# Designing an antibody Fv against a GreA/GreB N-terminal domain protein

The target is the transcription elongation factor GreA/GreB N-terminal domain-containing protein from the Microgenomates group.

Target sequence: MTQSEKLEQLQAKLKVAEEKLAKAMKEQGEACGDACDWHDNNVYDLATSPTNTYQVFVDDLMREIRDLQKSK

Starting antibody Fv, with VH and VL each numbered sequentially: VH: EVQLVESGGGVVQPGRSLRLSCAASGFTFSNYDMHWVRQAPGKGPEWVAVISKDGGEKHSADSVKGRFTISRDNSFNTLYLQMNSLGPEDTAVYYCARRFPNGPDILDNPILAFWGQGTLVTVSS VL: QSVLTQPPSVSGAPGQRVTISCTGSSSNIGGGEDVHWYQQLPGRAPKLLIFDNVLQPSGVPDRFSGSKSGTSASLAITGLQTEDEAYYYCQSLDDSLGEVVFGGGTKVTVL

Structure prediction before any mutation:
Amino acid sequence: MTQSEKLEQLQAKLKVAEEKLAKAMKEQGEACGDACDWHDNNVYDLATSPTNTYQVFVDDLMREIRDLQKSK
Amino acid sequence: EVQLVESGGGVVQPGRSLRLSCAASGFTFSNYDMHWVRQAPGKGPEWVAVISKDGGEKHSADSVKGRFTISRDNSFNTLYLQMNSLGPEDTAVYYCARRFPNGPDILDNPILAFWGQGTLVTVSS
Amino acid sequence: QSVLTQPPSVSGAPGQRVTISCTGSSSNIGGGEDVHWYQQLPGRAPKLLIFDNVLQPSGVPDRFSGSKSGTSASLAITGLQTEDEAYYYCQSLDDSLGEVVFGGGTKVTVL
């Protein structure tokens, strides 16, 4: 796989992870209502919540893309 | 470490009942929707049922609806499957599985990230 | 019949690329439902390999990749290794049935 093809693959994964994170954040806000903050997790476990899960994927994918671009 | 251990399988005659258990450890059981999935010999997995993390919502496959009941006891970290009116088509390895990640709707993109090793149910005359 | 259709088997030599198709309908994959993939080694439970069409859990080698287009999804294994010999299953949600649905499975054989 070429470096260009690897970069495209990572960017496609990042797009999916970002979309999932956005959906998770919206759903977390709807579960708590306008007055709640995300620390009030009666619907979600913060350690395993969709928001935390997809944030980790976004961060990791951004790091991989950055590392790939540096190795050029 | 997430662990899921199924038990209660065995050989039964058609028309009989069995109750399966799944003991959970290594995670906060009451935070997760849980599933039963079965796999007949030589076949792919077949989803059986899901129960919400608080036990308030349940869904099951049409193939088992009215015969199988999923339940949970969060104080004992245990998932159950009550199986009634068993027939040969119910012969399978039964797995419990934990959803990952959590979500507000038990049928919104369920991902079965953790599976037990299964318990064999054989229905034969 | 499985709701999602997979070829019964595919094979390749070590180092080659193989692909596994997963074909659904407008009530599942074609309706926008995501696809997840599982690897099942002989005598073992299925293990999550790919989720949300393309994402990998920690510890899954980069040589496994997923894609989705239209009513179908695909799993690709590049640099095929002998330990990749296993059964592979796709999974989605069917909106009409209100059920989690799986493919019938594909055996990957390493020649």

All structures and effects below are computed by a structural model; they are likely, but no experiment has verified them.

## 1. VH P101→Y

P101 sits in CDR-H3. What happens when this proline becomes a tyrosine?

Result: Predicted binding is improved, and Y101 enters the parent sequence. The proline rests against the target's P50, T53 and Y54. Tyrosine keeps all three contacts and adds a hydrogen bond to Y54. A likely reason is that its side chain offers both an aromatic face and a polar hydroxyl to a patch that can use both.

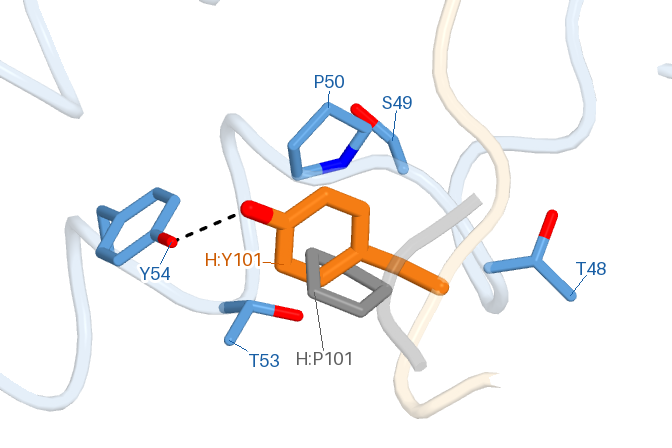
Close-up of VH P101→Y with target residues T48, S49, P50, T53 and Y54; the old side chain is gray, the new one orange and the target blue. In every panel, a dashed line is a polar contact in that particular model; the text follows the consensus of the predictions, so the two can differ.

## 2. VH K53→Y / D54→K

Two neighbors in CDR-H2 change together: a lysine becomes tyrosine, and an aspartate becomes lysine. How does the pair fare?

Result: Predicted binding is essentially unchanged, so the parent sequence stays as it is. Neither original residue has a steady contact. In the variant, Y53 lies against the target's H39 and D40, while K54 contacts D40 and N42 and hydrogen-bonds to D40 through its backbone. Lysine's positive charge should suit D40, but the contacts don't explain why so many new ones bring no gain.

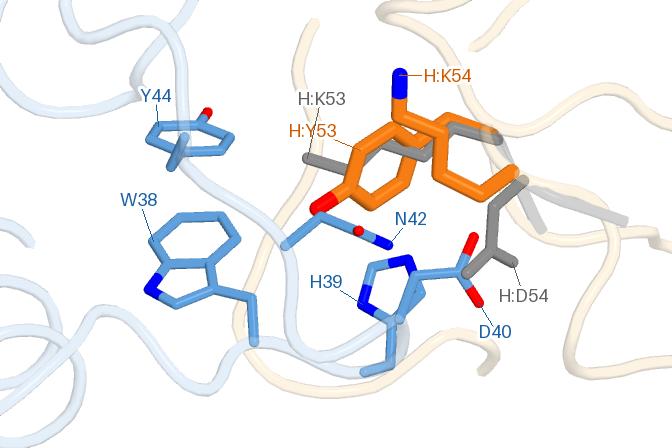
Close-up of VH K53→Y and D54→K with target residues W38, H39, D40, N42 and Y44.

## 3. VH N31→H / Y32→G / P104→K and VL D34→Q

This variant alters two CDR-H1 residues, one in CDR-H3 and one in CDR-L1. Does the site accept all four?

Result: The variant scores far below the parent sequence, and the model no longer places it with confidence. In the parent, VH N31 hydrogen-bonds to the target's D45, VH Y32 lies on T48, VH P104 touches E27, and VL D34 forms a salt bridge with K20. Glutamine is uncharged and cannot keep that salt bridge, which may contribute, but four mutations at once leave the blame unassigned.

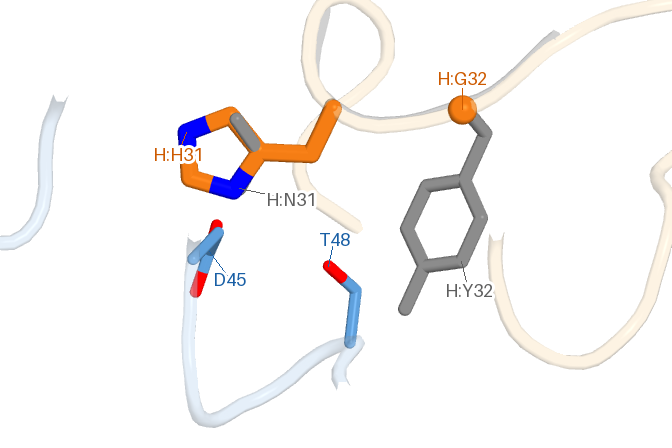
Close-up of VH N31→H and Y32→G, laid onto the earlier design's pose, with target residues D45 and T48.

## 4. VH P104→R

Here P104, in CDR-H3, changes alone, from proline to a long, positively charged arginine. Is the charge useful?

Result: The predicted effect is neutral, and the proline is kept. Arginine still rests on the target's E27, as proline does, and adds a salt bridge with E30. The charges match well, yet the model sees no net benefit, and the contacts don't show why.

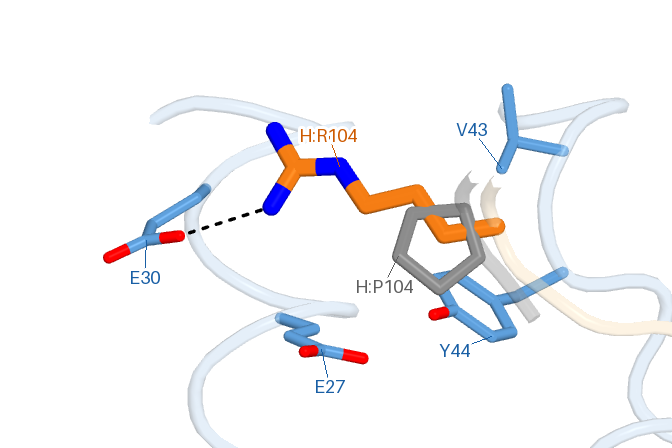
Close-up of VH P104→R with target residues E27, E30, V43 and Y44.

## 5. VL D52→H / V54→L

Both residues are in CDR-L2. One mutation replaces an acid with histidine; the other lengthens a hydrophobic side chain. What is the joint effect?

Result: The modelled interaction gets much weaker, and both mutations are dropped. D52 forms a salt bridge with the target's K20 and a hydrogen bond to Y54. H52 still touches both residues and keeps the hydrogen bond, but the salt bridge is gone. L54 holds V54's contacts with K13 and V16 and adds A12. The missing negative charge opposite K20 is the likelier culprit, though this pair cannot prove it.

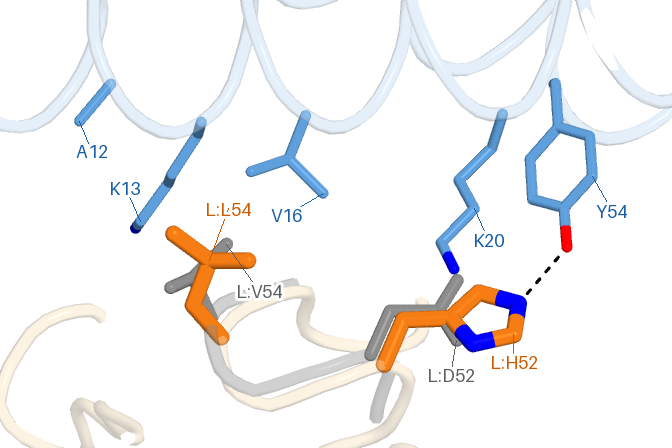
Close-up of VL D52→H and V54→L with target residues A12, K13, V16, K20 and Y54.

## 6. VL D52→G

Now D52 changes by itself, to glycine. How much depends on this one side chain?

Result: A great deal, by the model: the variant is far less likely to bind than the parent sequence, and its pose is no longer confident. Glycine has no side chain with which to replace the salt bridge to the target's K20 or the hydrogen bond to Y54. With no other mutation present, the large predicted loss belongs to this position.

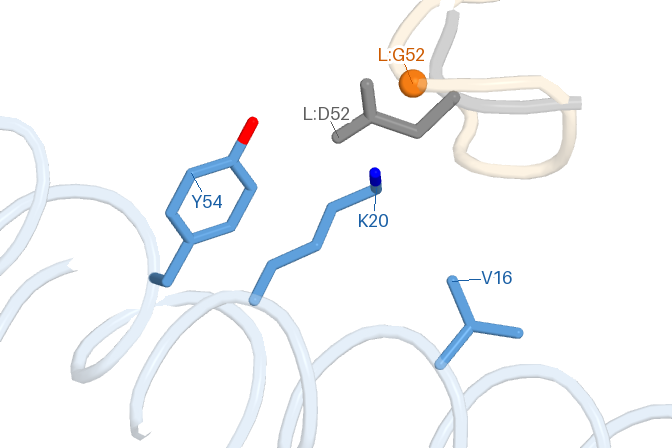
Close-up of VL D52→G with target residues V16, K20 and Y54.

## 7. VH F100→M / VL V54→I

One mutation swaps an aromatic residue in CDR-H3 for a flexible hydrophobic one; the other enlarges a CDR-L2 valine slightly. Do they help?

Result: The variant scores above the parent sequence, and both mutations are carried forward. M100 keeps F100's contact with the target's T53 but gives up the one with F57. I54 retains K13 and V16 and also reaches A12. The extra hydrophobic surface of isoleucine may account for the gain, although the two mutations are not separated.

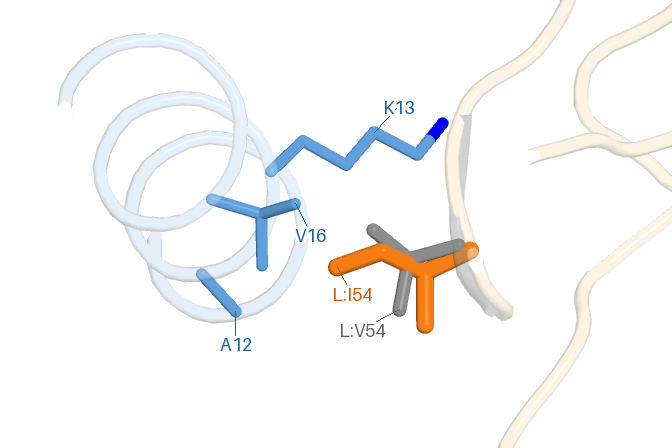
Close-up of VL V54→I with target residues A12, K13 and V16.

## 8. VH Y101→W / VL L55→V

The tyrosine gained in CDR-H3 becomes a larger aromatic, and a CDR-L2 leucine becomes a smaller valine. Which way does the prediction move?

Result: Predicted binding is greatly reduced, with no trustworthy placement, so Y101 and L55 remain. Y101 contacts the target's P50, T53 and Y54 and hydrogen-bonds to Y54; L55 covers K13, V16 and Y54. Either change of size could disturb the fit, and the variant doesn't say which one does.

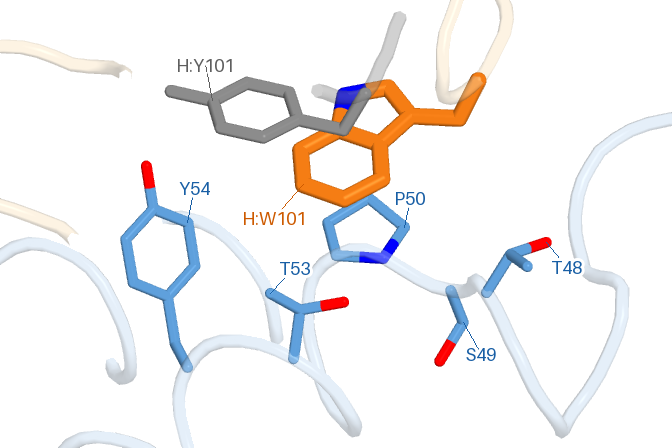
Close-up of VH Y101→W with target residues T48, S49, P50, T53 and Y54.

## 9. VH P104→V and VL D34→E / F51→Y / L55→V

Four mostly conservative mutations are combined, in CDR-H3, CDR-L1, the VL framework and CDR-L2. Is similar chemistry enough?

Result: Not according to the model, which rates the variant far less likely to bind and finds no dependable pose. The parent's VL D34 pairs with the target's K20, VL F51 lies on F57, VL L55 covers K13, V16 and Y54, and VH P104 touches E27. Glutamate even preserves the negative charge. Valine's smaller hydrophobic surface at VL 55 is one possible weakness, but the effects cannot be untangled.

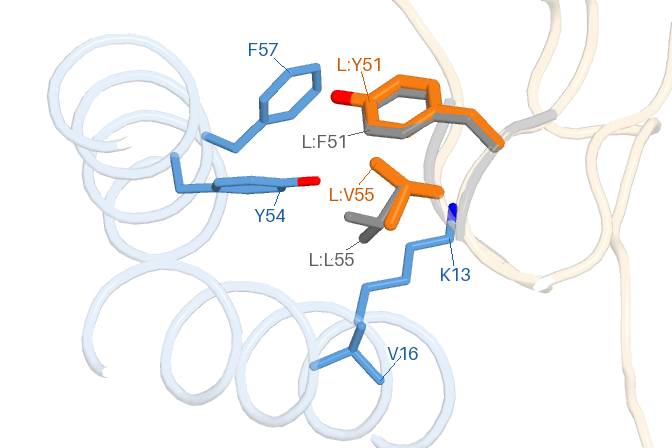
Close-up of VL L55→V and F51→Y, laid onto the earlier design's pose, with target residues K13, V16, Y54 and F57.

## 10. VH Y32→F / Y101→Q and VL N53→D / G98→N

Two tyrosines lose their phenol groups, one to phenylalanine and one to glutamine, while two VL loop residues also change. What follows?

Result: The predicted effect is negative, and the parent sequence stands. F32 still lies on the target's T48, and neither VL position has a steady contact before or after. The visible difference is at VH 101: glutamine touches S49, P50 and T53 but loses both the packing and the hydrogen bond with Y54. Losing the aromatic ring there is a plausible cause.

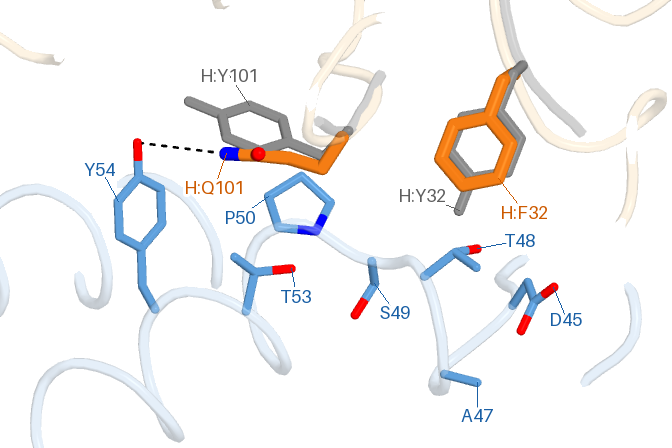
Close-up of VH Y101→Q and Y32→F with target residues D45, A47, T48, S49, P50, T53 and Y54.

## 11. VH M100→S and VL F51→V / D52→I / L55→Q

This variant trims one hydrophobic residue, shrinks another, makes a third polar and turns an acid into isoleucine. Can the interface absorb that?

Result: The modelled interaction gets far weaker, and confidence in the pose disappears. At stake are VH M100's contact with the target's T53, VL F51's with F57, VL L55's with K13, V16 and Y54, and VL D52's polar links to K20 and Y54. Isoleucine cannot supply the charge that D52 offers K20, which probably matters, but the other three may add to the damage.

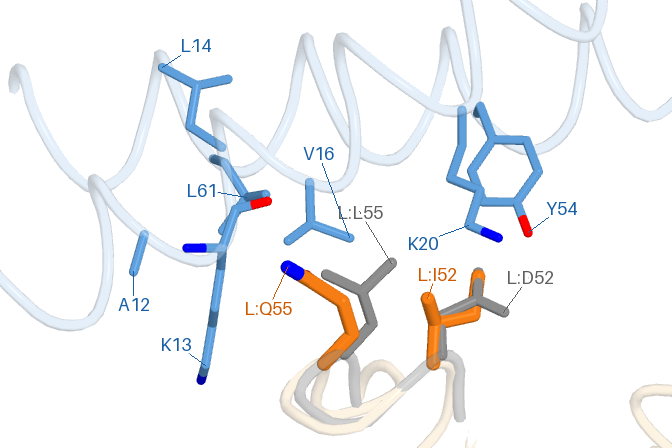
Close-up of VL D52→I and L55→Q, laid onto the earlier design's pose, with target residues A12, K13, L14, V16, K20, Y54 and L61.

## 12. VH N31→P / D33→N / D54→K / G103→S

All four mutations lie in VH: two in CDR-H1, one in CDR-H2 and one in CDR-H3. What does the set do?

Result: The variant is more likely to bind, by the model, and all four mutations join the parent sequence. P31 keeps N31's contact with the target's T48, and N33 only grazes N41. K54 touches D40 and hydrogen-bonds to it through its backbone; S103 makes a backbone hydrogen bond to N41. VH P104 loses E27. Opposite charges at K54 and D40 may help, but K54 brought no gain in variant 2, so it is not a sufficient explanation.

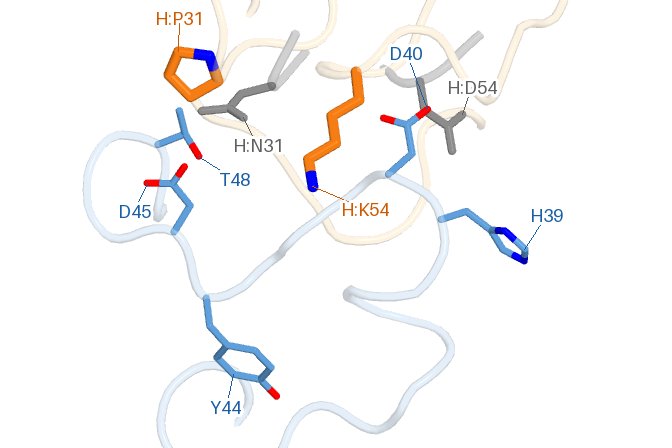
Close-up of VH N31→P and D54→K with target residues H39, D40, Y44, D45 and T48.

## 13. VH Y32→F / S52→Q / K53→Y / D108→E

Again the mutations are all in VH, spread over CDR-H1, CDR-H2 and CDR-H3. How does the new parent respond?

Result: Predicted binding is improved again, and all four are kept. F32 holds the target's T48, Y53 lightly touches D40, and E108, like D108, has no steady contact. Q52 loses S52's hydrogen bond to D40, and the bond from VH Y101 to Y54 also goes. Meanwhile VH P31 shifts from T48 to L46, and the side chain of VH N102 hydrogen-bonds to T48 and to the backbone of V43. Those new polar contacts may outweigh the losses; no single mutation can claim the credit.

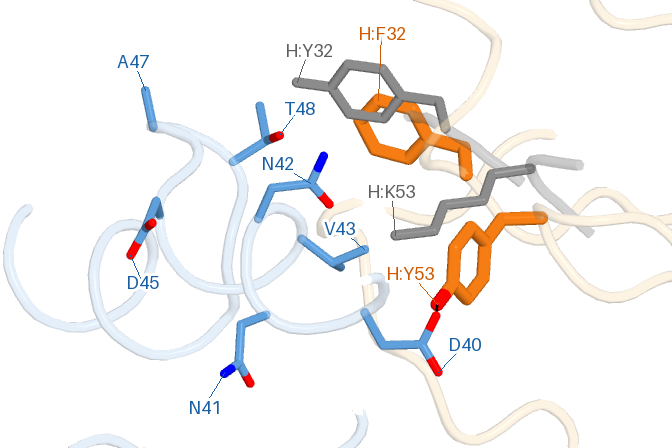
Close-up of VH K53→Y and Y32→F with target residues D40, N41, N42, V43, D45, A47 and T48.

## 14. VL L93→I / G98→N

Both positions are in CDR-L3. Does changing them matter?

Result: The variant scores level with the parent sequence, which is retained. Neither position has a steady contact with the target before or after, so a flat prediction is unsurprising.

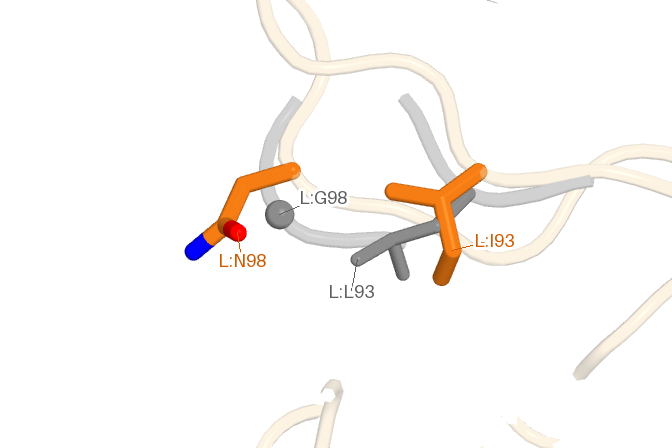
Close-up of VL L93→I and G98→N, with no target residue close enough to be drawn.

## 15. VH Y53→R / P104→Q / I111→F and VL D52→Y

Three VH mutations, in CDR-H2 and CDR-H3, accompany one in CDR-L2. Is the combination tolerated?

Result: The variant scores far below the parent sequence, without a confident pose, and none of it is kept. In the parent, VH Y53 and I111 only graze the target's D40 and Y54, and VH P104 rests on Y44. VL D52 does more, with its salt bridge to K20 and hydrogen bond to Y54. Tyrosine lacks that negative charge, a likely but unisolated cause.

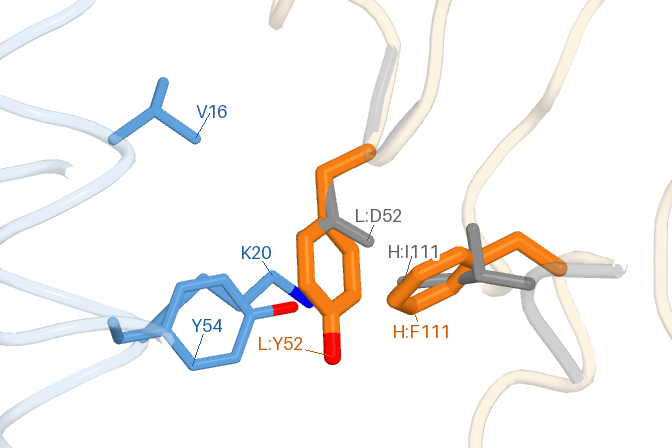
Close-up of VL D52→Y and VH I111→F, laid onto the earlier design's pose, with target residues V16, K20 and Y54.

## The overall best

Variant 13 remains the best design, and the model scores it far above the starting one.

Final antibody Fv, VH and VL: VH: EVQLVESGGGVVQPGRSLRLSCAASGFTFSPFNMHWVRQAPGKGPEWVAVIQYKGGEKHSADSVKGRFTISRDNSFNTLYLQMNSLGPEDTAVYYCARRMYNSPDILENPILAFWGQGTLVTVSS VL: QSVLTQPPSVSGAPGQRVTISCTGSSSNIGGGEDVHWYQQLPGRAPKLLIFDNILQPSGVPDRFSGSKSGTSASLAITGLQTEDEAYYYCQSLDDSLGEVVFGGGTKVTVL

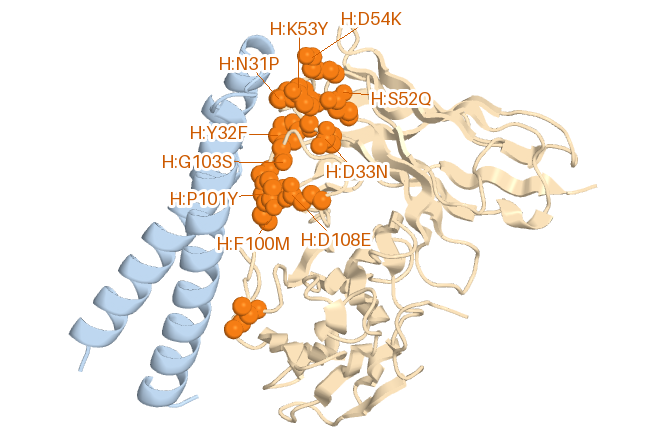
The whole final complex, with the target pale blue, the binder pale orange and the side chains that differ from the start as orange spheres.

## What this target wants from a binder

The predictions favor an acid at VL 52, facing the target's K20 and Y54. Glycine alone there is predicted to be very costly, and histidine, isoleucine and tyrosine all appear in variants that fare far worse. VL D34 also pairs with K20, and VL D62 with K6; D34 was changed only within failing groups, and D62 never.

Beside these charges, the target's A12, K13, V16 and A17 favor hydrophobic side chains: isoleucine at VL 54 and leucine at VL 55. Valine or glutamine at 55 appears only in much weaker variants, always with other mutations. VL F51, against F57, carries the same caution.

In CDR-H3, tyrosine suits VH 101, next to P50, T53 and Y54; its hydrogen bond to Y54 seems helpful but dispensable, since the best design lacks it. Methionine works at VH 100, and N102 supplies polar contacts to V43, S49 and T48. Proline and phenylalanine at VH 31 and 32 fit near L46 and T48, and lysine at VH 54 suits acidic D40, though its own contribution is unproven.

What to avoid, by these predictions, is removing the acid at VL 52, or changing several contact residues at once. Extra contacts are no guarantee either: arginine at VH 104 gains a salt bridge and no predicted advantage.